Interviewer: The target is the putative bacteriophage V tail protein from Avibacterium paragallinarum.

Target sequence: MPKNLTNALSEIKSLVNKGVQLYQAGKRAVDDVKNIVAVMRQLKTDPLSALNHLPQALSGLDQSLGAFSDLVGMRSVLDSVSPYLNAVGEFVQSGQAIYDTLSFAKTSFEQLDIADWDKGFAIADNALNEVIEHIDNLATTTAEMTAWVVLRNDEEENNENRD

Starting minibinder: MSEDEELLIIAELLLDIYFNAKFIVDSGIVSRRTRRRLEEAAEELEEQIQEHVREMSEENREKFYEHFEEAEREYEERRREDERR

This is the structural model for those sequences.
Amino acid sequence: MPKNLTNALSEIKSLVNKGVQLYQAGKRAVDDVKNIVAVMRQLKTDPLSALNHLPQALSGLDQSLGAFSDLVGMRSVLDSVSPYLNAVGEFVQSGQAIYDTLSFAKTSFEQLDIADWDKGFAIADNALNEVIEHIDNLATTTAEMTAWVVLRNDEEENNENRD
Amino acid sequence: MSEDEELLIIAELLLDIYFNAKFIVDSGIVSRRTRRRLEEAAEELEEQIQEHVREMSEENREKFYEHFEEAEREYEERRREDERR
């Protein structure tokens, strides 16, 4: 069934490394949404400053969104590991959910009338809550993939009949 | 492929996975439960890496330590970038 332990480990290493990259991008995306909220709060007290910072805040969100687009091109069909790791599917789904959440939030902010800035806070709250939940799911699935690596490697050593 | 070569390849792969797990633990935006799971897995990885290093030849142990130094440098660079935002 598994063709080679080293091939399976190499594929999981690739997924775990991608998990770290997406985790970093997710943390930046949280900061990006918070920066948009900060700009929205300034509209009432210092609107000229707020308008000068808004494009930069949106650009930051756009950069963070780009990090998750690569996950769609990542085909993670790991025949040698998939039967034993439901976590791979959940990992991919969690990354896709972050992409969808950020994409929706970005479009919503771009279409928002500055006069309706109260609606922007609700959009930001929803985005923050969803992204944070999916970041934790990414870390959880990365932990599960990491744990599977440990169990699988230990099992292979014991099955060699003490060499 | 020899058993000695397999020990080195596996140890290097486990080490790379170890540093990635450690990065998520040290970065701090996960639930306490998830952090605990990652910490436990990292500890088990460390033990298995040490077992492989003890069993491999001196030649391959030297190669492993070269890989370890590179991985640690890359980890520290990644930490610094994460702190900058």

Designer: All structures and effects here come from computation, not from experiment.

Interviewer: Does changing the binder's valine 30 to alanine make it bind better?

Designer: No, predicted binding stays about the same. This loop valine rests against the target's Tyr23 and Ala139. Alanine gives up that packing but shows a backbone hydrogen bond to Tyr23, so the larger side chain seems dispensable. The starting design remains the reference, the one to beat.

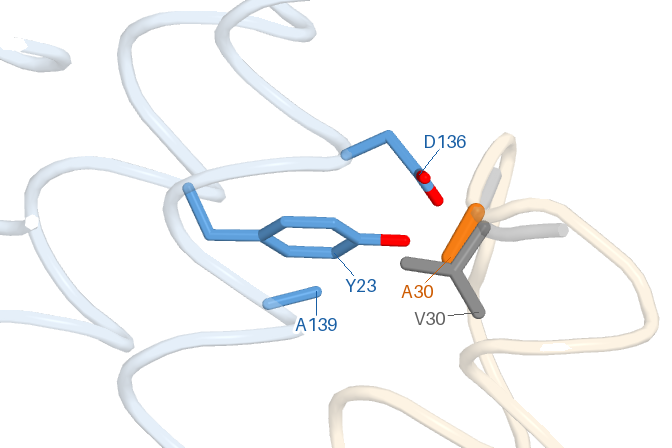
Valine 30 to alanine near target Tyr23, Asp136 and Ala139, with the old side chain gray, the new one orange and target residues blue. Only one of the repeated predictions is pictured each time, with dashes for its possible hydrogen bonds; the text follows the consensus of the predictions, so the two can differ.

Interviewer: Do isoleucine 17 to leucine and alanine 41 to valine together weaken the interaction?

Designer: No, it is predicted to tighten. Leu17, in the binder's first helix, keeps contact with the target's Lys13, Val16 and Val149 but leaves Thr146. Valine 41, in the second helix, touches Thr146 as alanine did and also reaches Ala147. Its extra carbons may fill space beside these small residues, though either substitution could be responsible. Both enter the reference.

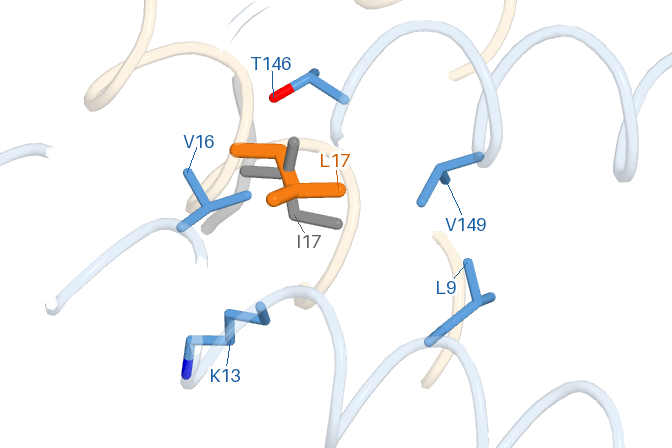
Isoleucine 17 to leucine, with target Leu9, Lys13, Val16, Thr146 and Val149.

Interviewer: Do glutamate 3 to arginine and isoleucine 29 to phenylalanine help or hurt?

Designer: They help, by the prediction, and both are kept. The binder's Glu3 has no lasting contact, whereas arginine forms salt bridges with the target's Glu157 and Glu160. In the loop, Phe29 retains isoleucine's contacts with target Tyr23, Lys27 and Ile135, and extends to the target's Val30. Opposite charges and a broader nonpolar surface are both plausible contributors.

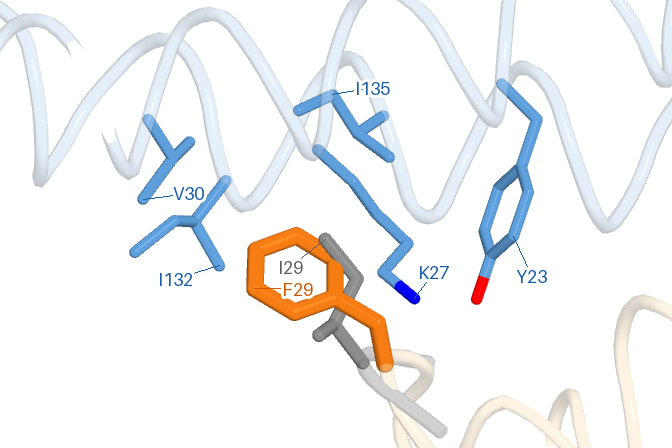
Isoleucine 29 to phenylalanine, with target Tyr23, Lys27, Val30, Ile132 and Ile135.

Interviewer: What follows from leucine 17 to glutamine with phenylalanine 29 to tryptophan?

Designer: Decline, and a steep predicted one, so neither is kept. The binder cannot be placed reliably, leaving no new contacts to interpret. Glutamine may be too polar for the target's Val16 and Val149, or tryptophan too bulky for the site by Tyr23 and Ile135.

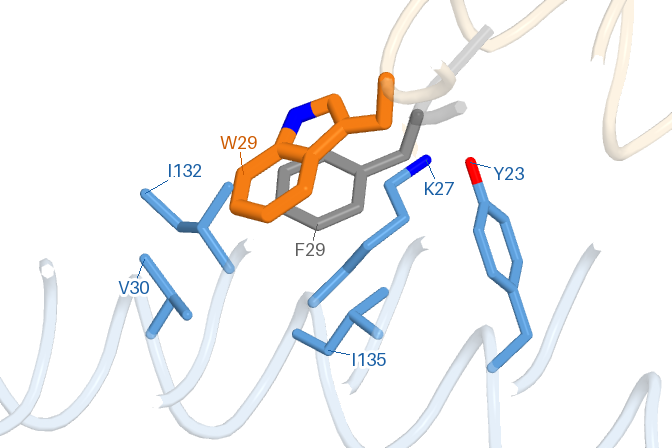
Phenylalanine 29 to tryptophan, with target Tyr23, Lys27, Val30, Ile132 and Ile135.

Interviewer: Do aspartate 16 to glycine and valine 41 to serine undermine what the reference does well?

Designer: Yes, predicted binding falls sharply, and both are dropped. Glycine loses the first helix's salt bridge to target Lys13 and may also loosen that helix. Serine only grazes the target's Ala143 and Ala147, where valine sits firmly against Thr146 and Ala147. The binder's Arg3 loses its salt bridges too, so the damage may have several sources.

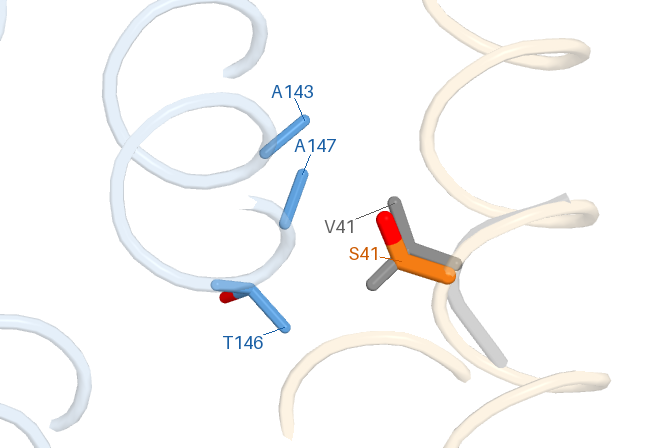
Valine 41 to serine, with target Ala143, Thr146 and Ala147.

Interviewer: Does serine 27 to leucine improve binding?

Designer: No, the variant is predicted to bind far worse. Serine, at the end of the first helix, hydrogen-bonds to target Tyr23 and touches Lys27. Leucine still meets Tyr23 but cannot make that side-chain bond, and the binder's Phe23 loses contact with the tyrosine. This spot appears to need something small and polar, so serine stays.

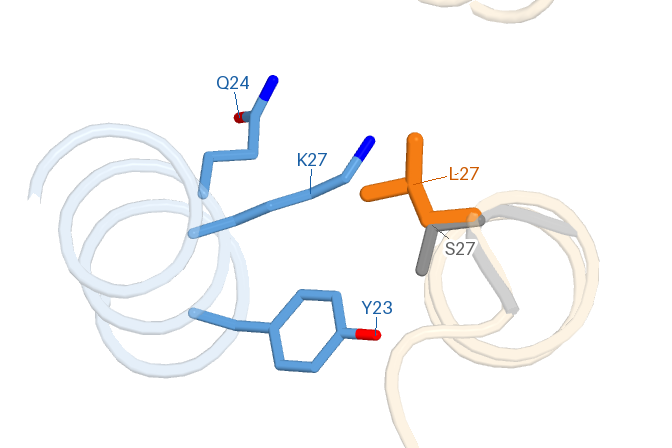
Serine 27 to leucine, with target Tyr23, Gln24 and Lys27.

Interviewer: Does leucine 38 to asparagine weaken the interaction?

Designer: No, the modelled interaction strengthens, and Asn38 joins the reference. Leucine in the second helix lies against target Ala143, while asparagine just brushes Ala139 and Ala143. The binder's Thr34 and Gln48 gain packing against target Asp136 and Val150, respectively, while its Phe29 loses a backbone hydrogen bond. The helix may settle differently, but the contacts offer no clear explanation.

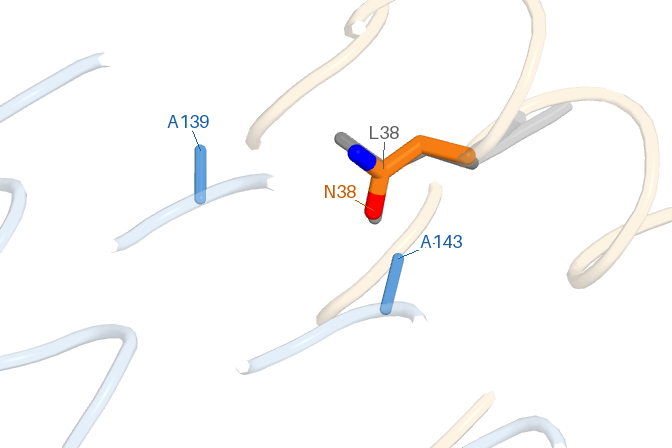
Leucine 38 to asparagine, with target Ala139 and Ala143.

Interviewer: Leucine 7 to arginine with leucine 14 to lysine: help or hurt?

Designer: A predicted help, and both carry forward. In the first helix, neither residue at position 7 holds a target contact. Leu14 only skims the target, but lysine lies along Val149, hydrogen-bonds to Asn153 and forms a salt bridge with Glu156. A carbon chain with a charged tip suits that mixed surface, although its effect is not isolated. The binder's Asn38 also gains a hydrogen bond to the backbone of target Ala139.

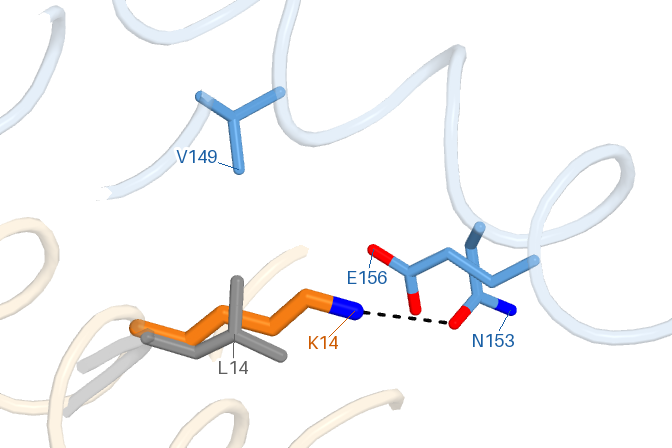
Leucine 14 to lysine, with target Val149, Asn153 and Glu156.

Interviewer: Give me a verdict on the effect of phenylalanine 23 to leucine.

Designer: Negligible, as predicted binding goes, so the reference stands. The ring, in the first helix, covers the target's Val20, Tyr23 and Gln24. Leucine holds only Val20, but the binder's Ile24 now touches that valine too, perhaps compensating.

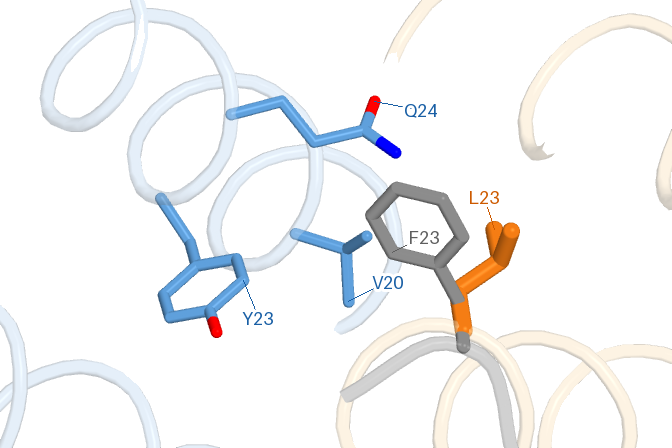
Phenylalanine 23 to leucine, with target Val20, Tyr23 and Gln24.

Interviewer: Does glutamate 44 to aspartate undercut the reference?

Designer: No, it keeps pace in the prediction, without being adopted. Both acids reach target Val150 from the second helix, so the shorter seems sufficient. The salt bridge from binder Lys14 to target Glu156 disappears at no evident cost.

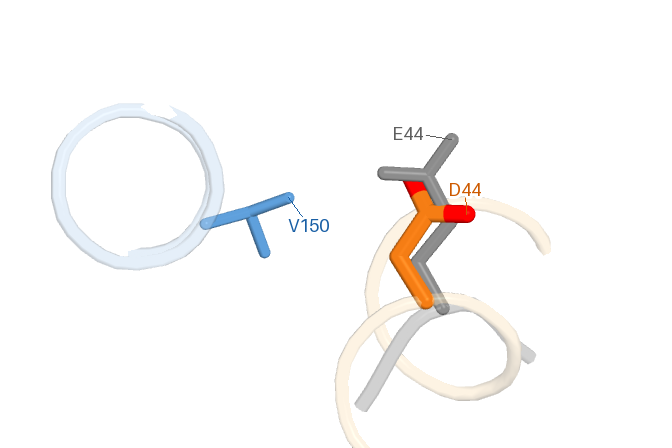
Glutamate 44 to aspartate, with target Val150.

Interviewer: Is binding better with phenylalanine 23 to aspartate and arginine 85 to lysine?

Designer: No, it is computed to be much worse, and neither stays. Aspartate puts a charge beside target Val20 and loses nearly all the ring's packing. At the binder's tail, lysine gives up arginine's salt bridge to target Asp31. That bridge also vanishes in the improved Leu17 and Val41 variant, so I suspect the aspartate more, without proof.

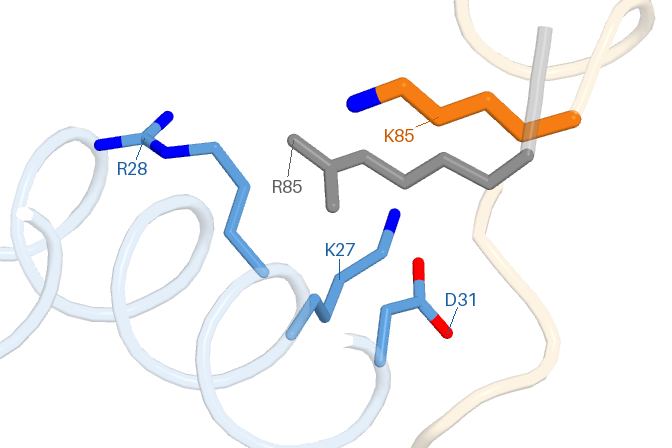
Arginine 85 to lysine, with target Lys27, Arg28 and Asp31.

Interviewer: Does glutamate 51 to threonine weaken the interaction?

Designer: No, predicted binding is essentially unaffected, and the reference is unchanged. Threonine removes a negative charge in the second helix near target Glu157 but forms no lasting contact. Any repulsion there is probably mild.

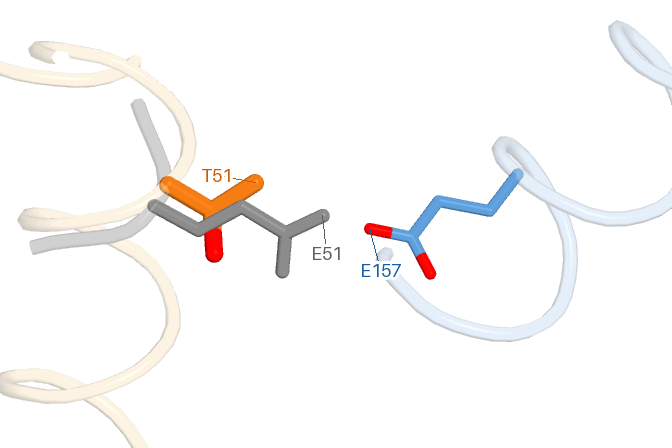
Glutamate 51 to threonine, with target Glu157.

Interviewer: Does isoleucine 10 to lysine help or hurt?

Designer: It hurts badly in the prediction, so isoleucine stays. From the first helix, it sits against the target's Leu9 and Glu156. Lysine trades these for a salt bridge with Glu157, and the binder's Leu13 loses contact with target Leu9, Ser10 and Lys13. The new charge pair apparently cannot repay the lost packing.

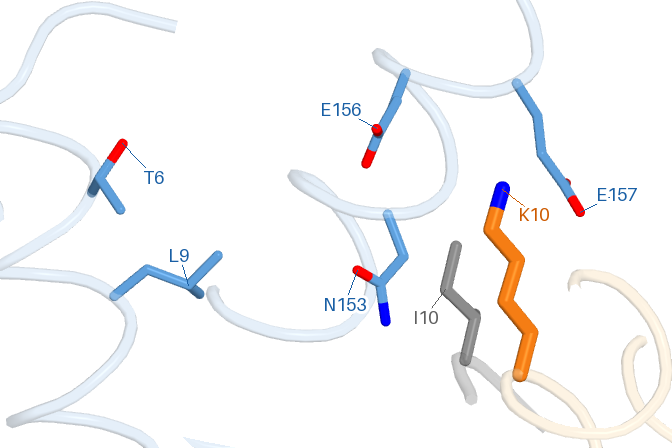
Isoleucine 10 to lysine, with target Thr6, Leu9, Asn153, Glu156 and Glu157.

Interviewer: A verdict on leucine 45 to arginine with arginine 78 to lysine?

Designer: Decline, predicted to be large, and both are discarded. Leu45, in the second helix, rests on the target's Thr146 and Val150. Arginine there makes only glancing contacts, and the binder shifts position. In the third helix, Lys78 loosens arginine's hold on target Val20 and Gln24. A long, charged side chain plausibly fits the largely nonpolar site at 45 poorly, but the substitutions come together.

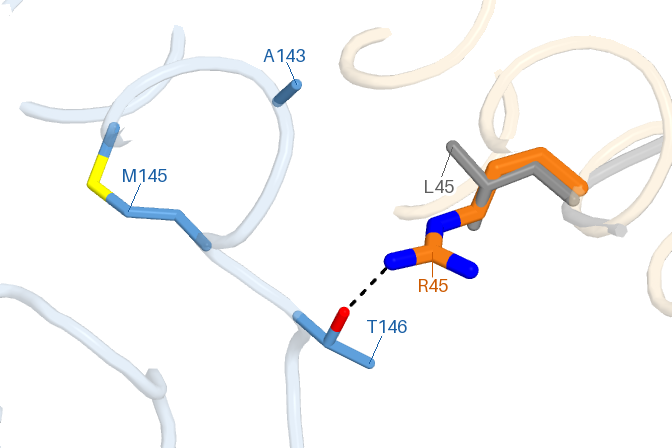
Leucine 45 to arginine, with target Ala143, Met145 and Thr146 and the old binder overlaid on the new pose.

Interviewer: Do phenylalanine 23 to isoleucine and valine 30 to alanine undermine the reference?

Designer: No, predicted binding holds level, and the reference stays. Isoleucine keeps the target's Val20 and Gln24 while losing Tyr23, and the binder's Ala30 again swaps packing for a backbone hydrogen bond to Tyr23. As with leucine, position 23 seems to manage without a ring if it stays nonpolar.

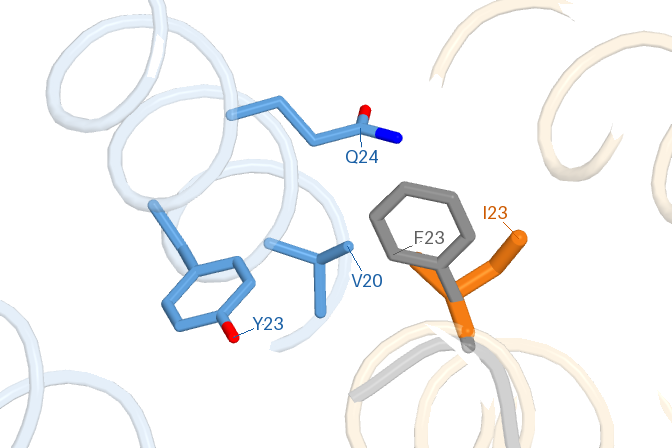
Phenylalanine 23 to isoleucine, with target Val20, Tyr23 and Gln24.

Interviewer: Do leucine 45 to methionine and arginine 78 to methionine improve binding?

Designer: No, predicted binding is about the same, so neither is adopted. Met45 keeps the target's Thr146 and Val150 and adds Val149. Met78 has only faint contact with target Val20 and Gln24, much like lysine. That loosening is tolerated here, which points toward Arg45 as the likelier cause of the earlier decline.

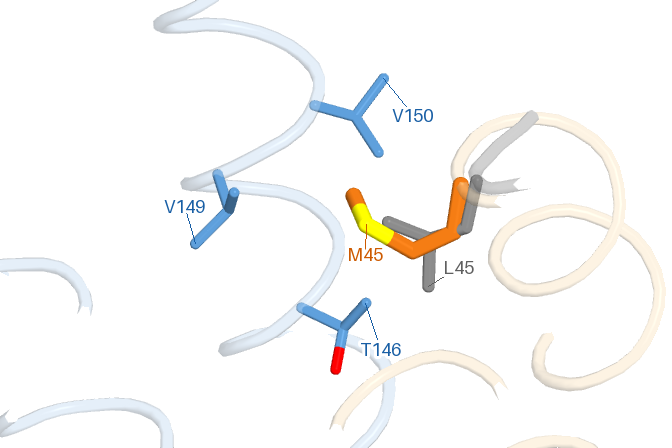
Leucine 45 to methionine, with target Thr146, Val149 and Val150.

Interviewer: Does arginine 33 to tyrosine weaken the interaction?

Designer: No, the prediction hardly moves, and arginine stays. Near the start of the second helix, it just brushes target Thr140, while tyrosine brushes Thr140 and Glu144. The position seems too peripheral to matter much.

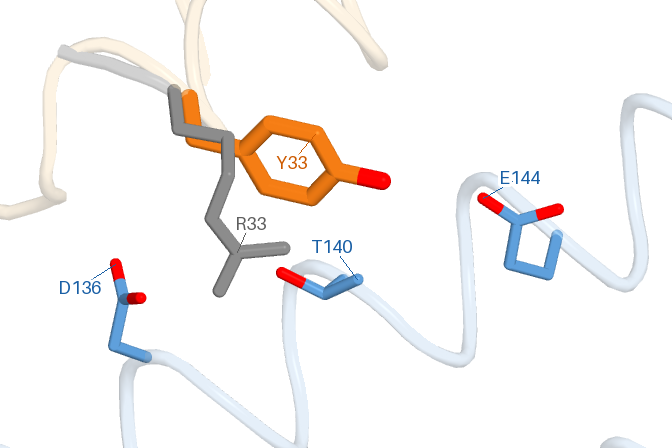
Arginine 33 to tyrosine, with target Asp136, Thr140 and Glu144.

Interviewer: Which design is best overall?

Designer: The reference carrying Arg3, Arg7, Lys14, Leu17, Phe29, Asn38 and Val41. It is predicted to bind far better than the start, with a confidently modelled interface.

Final sequence: MSRDEERLIIAELKLDLYFNAKFIVDSGFVSRRTRRRNEEVAEELEEQIQEHVREMSEENREKFYEHFEEAEREYEERRREDERR

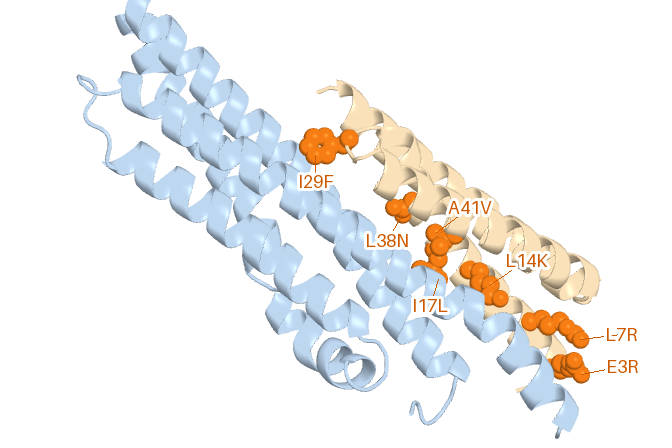
The final complex, with the target pale blue, the binder pale orange and side chains that differ from the start as orange spheres.

Interviewer: What does this target want from a binder?

Designer: The predictions favor a nonpolar core. Binder Ile10, Leu13 and Leu17 cover the target's Leu9, Val16 and Val149, while Val41 and Leu45 cover its Thr146, Ala147 and Val150. Binder position 23 accepts phenylalanine, leucine or isoleucine against target Val20, and Phe29 suits the site by target Tyr23 and Ile135.

Around that core, they favor well-placed polar groups: binder Ser27 at target Tyr23, Asp16 at target Lys13, and Lys14 at target Asn153 and Glu156. Asparagine beats leucine at binder position 38, while 30, 33, 44 and 51 tolerate the substitutions tried.

The clearest things to avoid are lysine at binder position 10, despite its salt bridge, and leucine at 27. Paired substitutions also caution against polar or charged residues at 17, 23, 41 and 45, glycine at 16 and tryptophan at 29, though none of those is isolated.